How can one small binder grip a surface where aromatic rings lie among acidic and basic side chains? Rings favor being covered, whereas charges give up water reluctantly unless offered a partner. That is the problem facing a nanobody against this nucleotidyltransferase domain-containing protein from Paenibacillus.

Target: MKMIIFKVSGVLMKKEVSPDVLRSAKLFSEELLKRYLSIEQVLLFGSQVNGTAKPNSDIDILVIVHDYDEREAINREGFQIKYEIDQRIHFNAVTYEFNEPFIDRIRPGAVEIYSK

Starting nanobody: QVQLQESGGGLVQAGGSLRLSCAASGSISSDDSMGWYRQAPGKQRELVAVISSKKTKYADSVKGRFTISRDNAKNTVYLQMDSLRPEDTAVYYCNAEQYTNGLYEYWGQGTQVTVSS

The predicted pose of the binder on its target:
Amino acid sequence: MKMIIFKVSGVLMKKEVSPDVLRSAKLFSEELLKRYLSIEQVLLFGSQVNGTAKPNSDIDILVIVHDYDEREAINREGFQIKYEIDQRIHFNAVTYEFNEPFIDRIRPGAVEIYSK
Amino acid sequence: QVQLQESGGGLVQAGGSLRLSCAASGSISSDDSMGWYRQAPGKQRELVAVISSKKTKYADSVKGRFTISRDNAKNTVYLQMDSLRPEDTAVYYCNAEQYTNGLYEYWGQGTQVTVSS
């Protein structure tokens, strides 16, 4: 799976997220939480939260997990879950152990969907 | 865009060694991760080793026999495979995860490693 990079040029983000996007992100988070034990945080980021969303923009979701094996499982199995919820969802599971610089770059501008 | 090119695969006797290389073209920084996965016939692709700026991780089946290393100046990751066993036979894929302006995942075309008894 490939996440589309959307560059943010340091503009203060407006957190105006459409209700249907929030609903889809929350449902996706809830389904993952039923199946995986080490999820620490779920973040919505990218165009849906930085004021640049267009019709059919992806719903970019970052799933922060502690267990690297769960990271791999979510990245493999999450496609089934997203197709049942919202096909615009583009997700990645990451761990602090291996993905800390990316997580730290994304979190300040993200909308938190879930936190343990 | 990042392209990954593997080399170093081949046929080797059990107990032997091989060194795989994967050169990345394009912008891969020292903060990005690179790694190796493998897929044997009829099996799912599995992690072999991954390296980031801070950590390495190995599959339990290869710990102590395989060593991942990285030359950031050449944007190249290596897999030193020692004490090879027939069950290490697989196509080995290089992987990179780029974290600069988002998360992108890239895969090489794969290189065959065959370990004969």
């Amino acid at each position: 799976m490939k996440m589309i990079i959307f560059k943010v040029s340091g503009v203060l983000m407006k957190k105006e997220v459409s209700p249907d996007v929030l609903r889809s992100a929350k449902l996706f988070s809830e389904e993952l939480l039923k199946r995986y034990l080490s999820i620490e945080q779920v973040l919505l980021f990218g165009s849906q939260v930085n004021g640049t969303a267009k019709p059919n923009s992806d719903i970019d979701i970052l799933v922060i997990v502690h267990d690297y094996d769960e990271r791999e499982a979510i990245n493999r199995e999450g496609f089934q879950i997203k197709y049942e919820i919202d096909q615009r969802i583009h997700f990645n599971a990451v761990t602090y152990e291996f993905n800390e610089p990316f997580i730290d770059r994304i979190r300040p501008g993200a909308v938190e969907i879930y936190s343990k | 865009q990042v392209q990954l090119q593997e080399s170093g695969g081949g046929l080797v006797q059990a107990g032997g060694s091989l060194r795989l290389s994967c050169a990345a073209s394009g912008s891969i920084s020292s903060d990005d991760s690179m790694g190796w996965y493998r897929q044997a016939p009829g099996k799912q692709r599995e992690l072999v080793a991954v390296i980031s700026s801070k950590k390495t991780k190995y599959a339990d089946s290869v710990k102590g026999r395989f060593t991942i290393s990285r030359d950031n100046a050449k944007n190249t990751v290596y897999l030193q495979m020692d004490s090879l066993r027939p069950e290490d036979t697989a196509v080995y894929y290089c992987n990179a995860e780029q974290y600069t302006n988002g998360l992108y995942e890239y895969w090489g075309q794969g290189t065959q490693v065959t370990v004969s008894s």

Every structure here is computed, and every verdict on binding is inferred from those models, without measurement. Numbering runs sequentially along each chain, and residues belong to the binder unless marked as the target's. Each trial modifies the parent sequence, the best design so far.

Q: The starting design has no reliable pose, and so no contacts to read. Is K57G+Y99S+T100H+Y104R beneficial, detrimental, or neutral?

A: Detrimental, by prediction. The variant also lacks a reliable pose, so contacts cannot explain why.

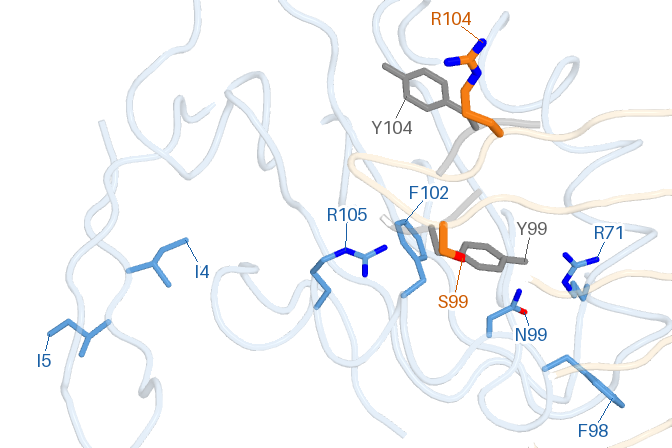
Y99S and Y104R with target F98, F102 and R105; old side chains are gray, new ones orange and target residues blue. Dashes in these pictures mark polar contacts in a single prediction; only those that persist from model to model count as bonds in the text.

Q: Where does Y99Q alone, in CDR3, stand relative to that unplaced parent sequence?

A: Far ahead in predicted binding, and we keep it. Q99 hydrogen-bonds to target N99 and the target F98 backbone, rests against target N99 and F102, and bonds through its own backbone to target R105. A slender amide probably fits here better than a ring.

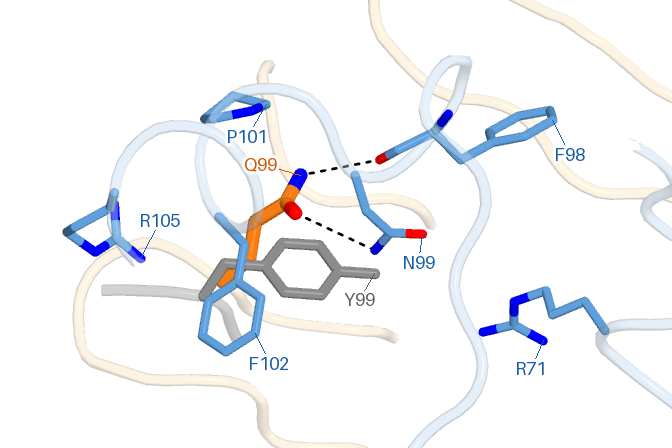
Y99Q with target F98, N99, F102 and R105.

Q: S33 grazes target F98, and G102 grazes target F102 and R105. Is S33P+G102R likely to harm binding?

A: No, a large gain is predicted, and both are carried forward. P33 settles against target F98, while R102 meets target H90 and forms salt bridges with target D58 and D60. Q99 loses its bond to target F98. Charge pairing and ring coverage may both contribute.

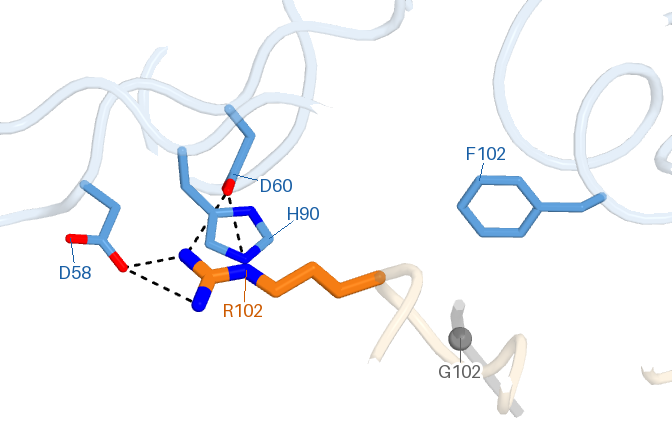
G102R with target D58, D60 and H90.

Q: L103 lies against target N92 and F102, while E105 has no steady partner. Which label fits L103I+E105N: beneficial, detrimental, or neutral?

A: Neutral in the model, so neither is kept. I103 retains leucine's partners, N105 brushes target N92, and R102 adds contact with target F45. The two isomers seem to do the same job.

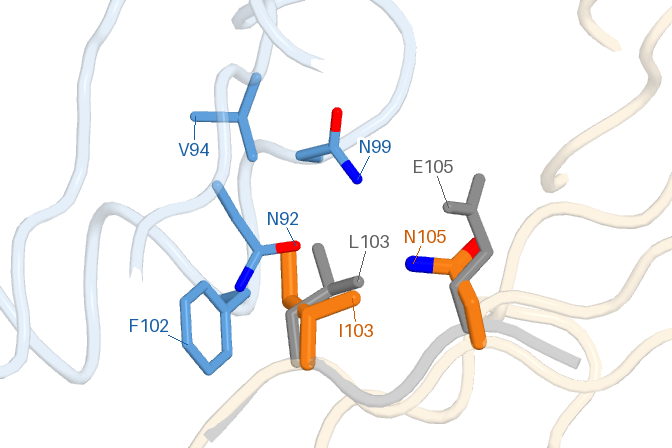
L103I+E105N with target N92 and F102.

Q: In CDR2, S52 contacts target F98, and K55 contacts target E97 and F98. Where does S52F+K55H stand?

A: Behind the parent sequence, as computed. F52 covers target F98 and P101, H55 adds a hydrogen bond to target E97, and K57 pairs with target D69, while Q44 leaves target R76. These contacts do not readily explain the setback, though bulk at 52 may shift the fit.

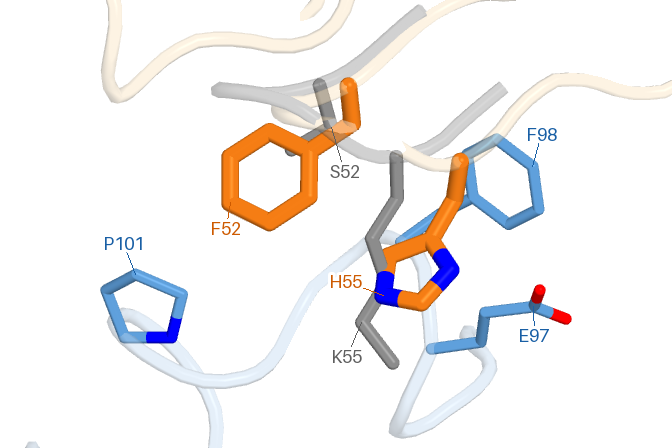
S52F+K55H with target E97, F98 and P101.

Q: E105 makes no lasting contact. Is E105N alone likely to be harmful?

A: No, it is predicted to be neutral, and we leave it aside. N105 skims target N92, to which the L103 backbone now hydrogen-bonds. Position 105 appears peripheral.

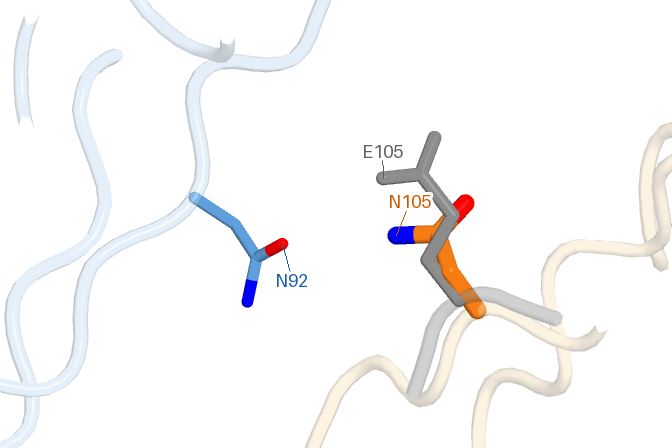
E105N with target N92.

Q: D31 rests on target P101, and V50 on target Y68 and F98. Is D31G+V50A beneficial, detrimental, or neutral?

A: Detrimental to modelled binding. G31 has no steady contact, and A50 reaches only target F98. Shortening these side chains probably sacrifices useful packing.

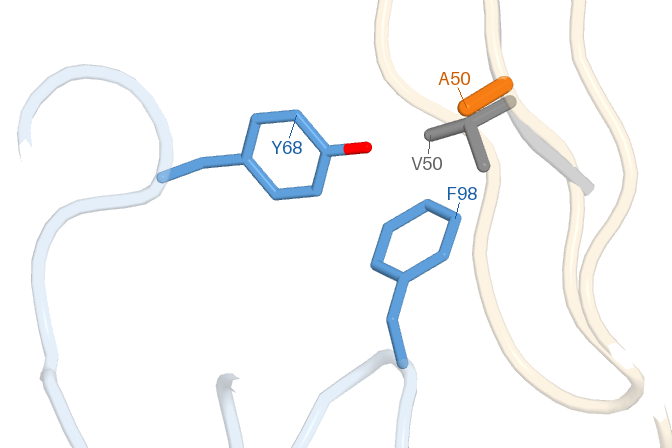
V50A with target Y68 and F98.

Q: S52 contacts target F98, K54 has no steady partner, the T100 backbone bonds to target R105, and L103 meets target N92 and F102. Where does S52G+K54S+T100G+L103I stand?

A: Ahead by prediction, so all four enter the parent sequence. G52 only brushes target F98, S54 remains free, and G100 and I103 preserve the earlier contacts. R102 gains target F45, while Q44 loses target R76. Glycine may let the loops settle, but no single substitution can be credited.

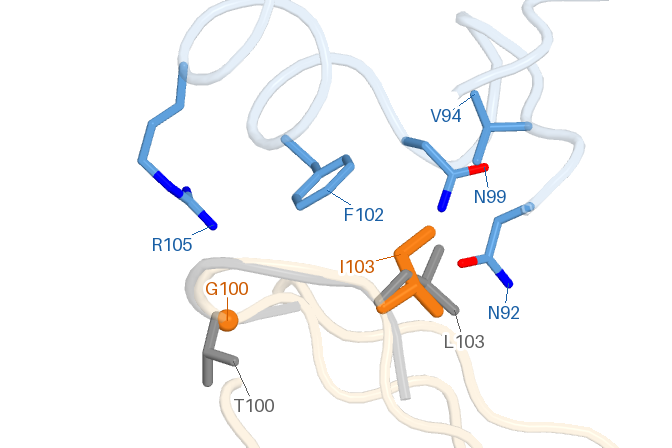
T100G and L103I with target N92, F102 and R105.

Q: G52 brushes target F98, K57 lies on target Y68 and F98, G100 bonds to target R105, and R102 engages target F45, H90, D58 and D60. Is G52R+K57P+G100L+R102F likely to be harmful?

A: Yes, a large loss is predicted. R52 pairs with target E100, P57 meets target E97, and L100 keeps the backbone bond. Binder F102 packs broadly but cannot form salt bridges, P33 leaves target F98, and Y37 trades target E72 for target Y68. The new contacts apparently cannot replace the old.

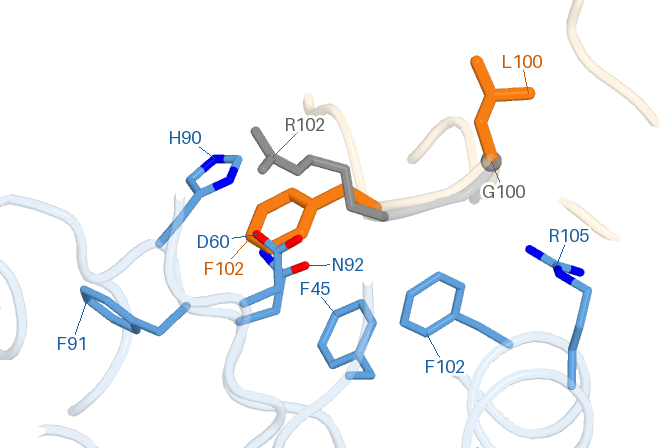
G100L and R102F with target F45, D60, H90 and R105.

Q: K55 lies along target E97 and F98, while Q99 bonds to target N99 and R105 and touches target F102. Is K55Y+Q99D beneficial, detrimental, or neutral?

A: Strongly detrimental in the prediction. Y55 keeps the same neighbors, but D99 retains only target F102. The lost hydrogen bonds are the likelier cause, since aspartate is shorter and lacks glutamine's side-chain donor.

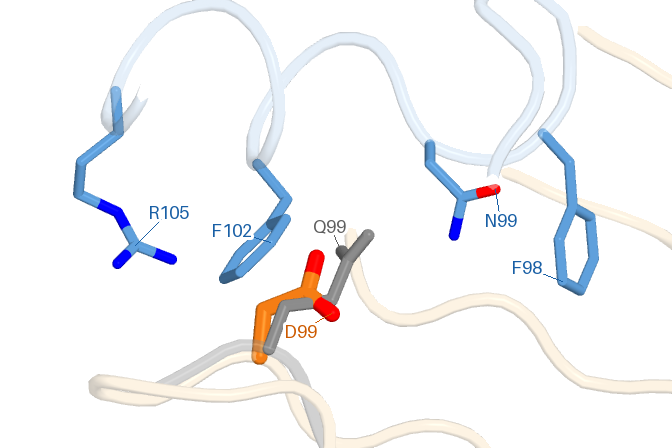
Q99D with target N99, F102 and R105.

Q: The G100 backbone bonds to target R105, and I103 rests on target N92 and F102. Where does G100D+I103D stand?

A: Far behind in computed binding. Those contacts persist, and D103 even adds a backbone bond to target N92, although R102 leaves target F45. Burying a carboxylate against an aromatic ring may be costly.

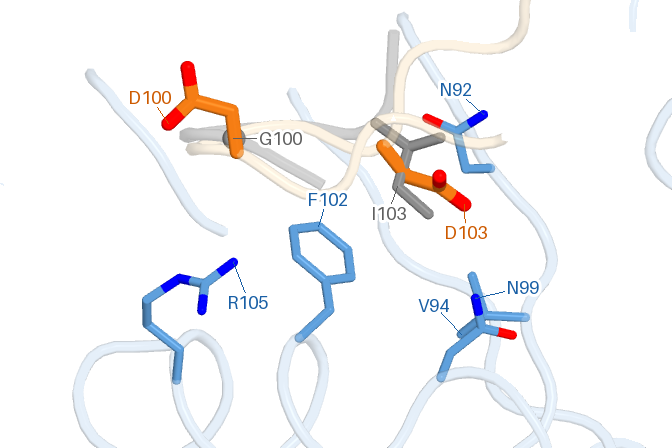
G100D+I103D with target N92, F102 and R105.

Q: R102 bridges target D58 and D60 and leans on target F45 and H90. Is R102D likely to be harmful?

A: Yes, weaker binding is predicted. D102 touches target F45 and hydrogen-bonds to target H90 and N92, but the salt bridges vanish and its charge sits near target D60. This isolated change suggests that the acidic patch prefers a positive partner.

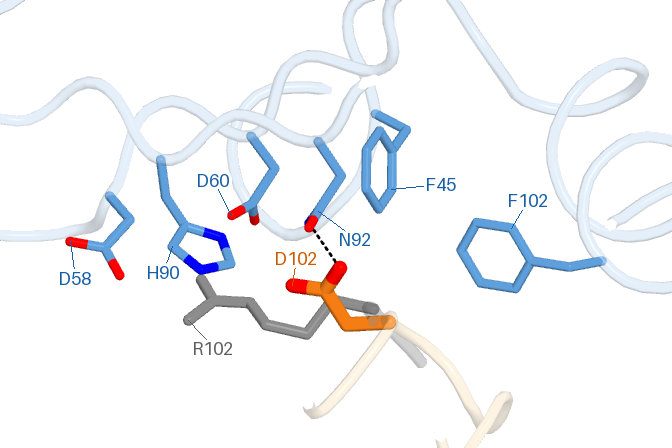
R102D with target D58, D60, H90 and N92.

Q: D31 skims target F98 and P101, binder E97 pairs with target R71, G100 bonds to target R105, and I103 meets target N92 and F102. Is D31F+E97D+G100R+I103L beneficial, detrimental, or neutral?

A: Severely detrimental, as modelled. F31 finds no steady partner, the other three keep theirs, and Q99 loses its hydrogen bond to target N99. That loss may matter, but the contacts hardly explain so large a drop.

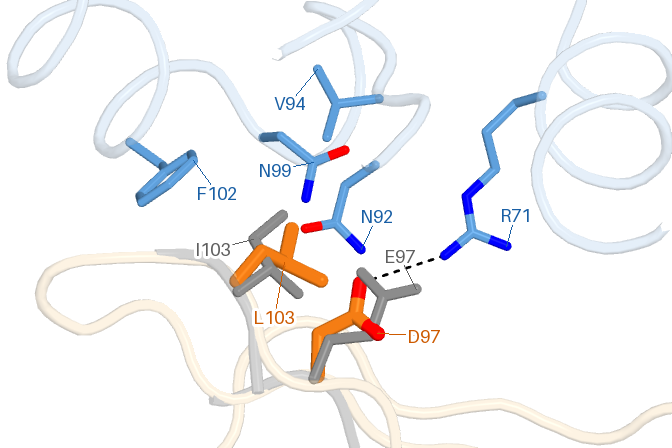
E97D and I103L with target R71, N92 and F102.

Q: P33 sits on target F98, and V50 on target Y68 and F98. Where does P33K+V50E stand?

A: Far behind the parent sequence, by prediction. E50 keeps its packing and hydrogen-bonds to target Y68, but lies near target E72. K33 leaves the ring and approaches target R71. Repulsion between like charges is plausible at both positions.

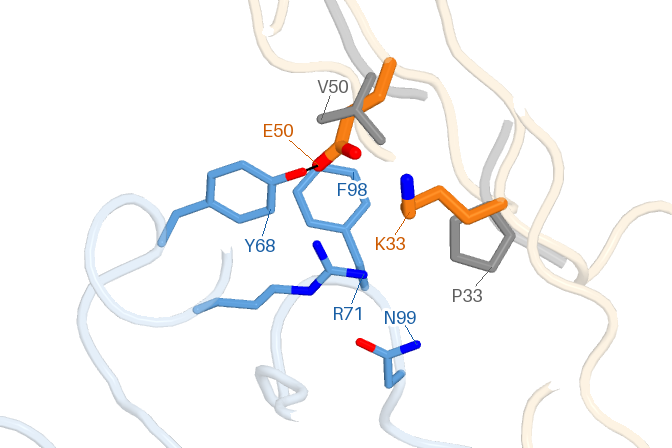
P33K+V50E with target Y68, R71 and F98.

Q: D31 and P33 border target F98, R102 pairs with target D58 and D60, and I103 contacts target N92 and F102. Is D31L+P33L+R102T+I103T likely to be harmful?

A: Yes, predicted binding falls sharply. The model can no longer place the binder reliably, perhaps because several anchors change at once.

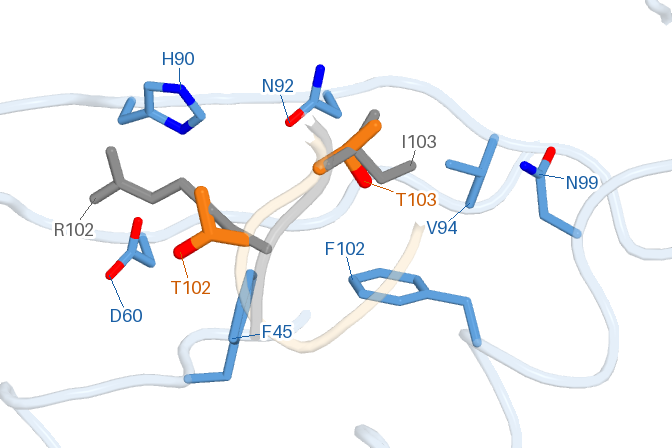
R102T and I103T, overlaid on the parent sequence's pose, with target D60, H90, N92 and F102.

Q: N101 lightly touches target F45, F102 and I106. Is N101A beneficial, detrimental, or neutral?

A: Neutral by prediction, so N101 stays. A101 grazes the same residues plus target R105, suggesting that the amide contributes little.

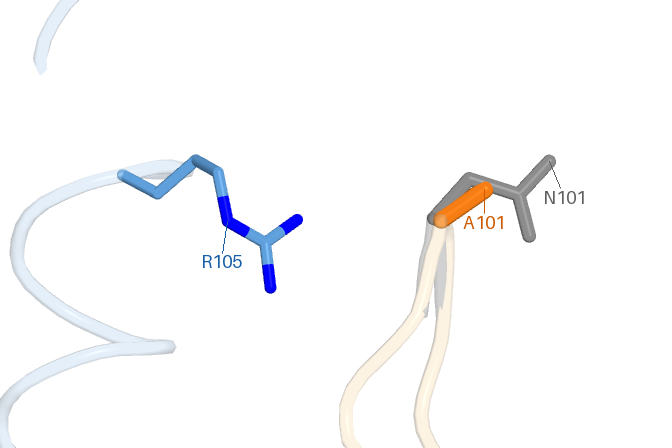
N101A with target R105.

Q: I51 and G52 both just reach target F98. Where does I51V+G52D stand?

A: Behind in modelled binding. V51 still grazes target F98, while D52 presses against it. Q44 regains target R76 and K55 bonds to the target E97 backbone, but V50 loses target Y68. An acid beside the ring may disturb the neighboring fit.

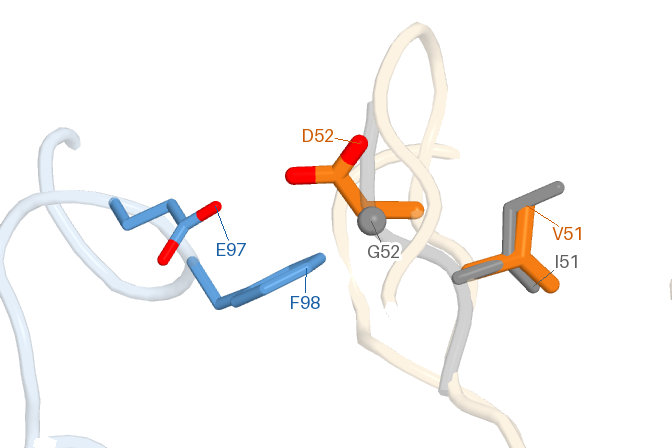
I51V+G52D with target E97 and F98.

The best design comes from the eighth trial. It carries S33P+S52G+K54S+Y99Q+T100G+G102R+L103I, has a confidently modelled interface, and is predicted to bind far better than the start.

Final nanobody: QVQLQESGGGLVQAGGSLRLSCAASGSISSDDPMGWYRQAPGKQRELVAVIGSSKTKYADSVKGRFTISRDNAKNTVYLQMDSLRPEDTAVYYCNAEQQGNRIYEYWGQGTQVTVSS

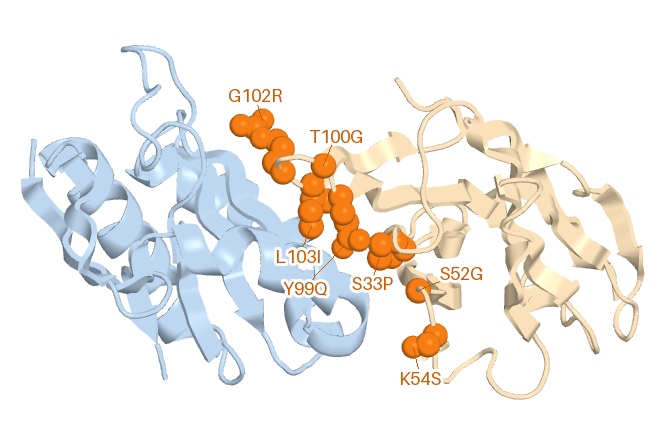
The whole final complex, with the target pale blue, the binder pale orange and side chains that differ from the start as orange spheres.

What, then, does this target want? In CDR3, the predictions favor glutamine at 99, hydrogen-bonding to target N99, and arginine at 102, pairing with target D58 and D60. Single substitutions support both choices. They also favor leucine or isoleucine at 103 against target F102, while position 100 reaches target R105 through its backbone.

Around target Y68 and F98, the favored design uses compact nonpolar side chains, P33 and V50, flanked by K55 and K57, with a small residue at 52. These preferences are less certain because none is tested alone. Y37 adds a hydrogen bond to target E72, and binder E97 a salt bridge to target R71.

The predictions argue against an acid at 102 and, from combined substitutions, against acids at 50, 52, 99 or 103, lysine at 33, and bulk at 52. Extra contacts alone are a poor guide: the models favor covering the rings while giving nearby charges compatible partners.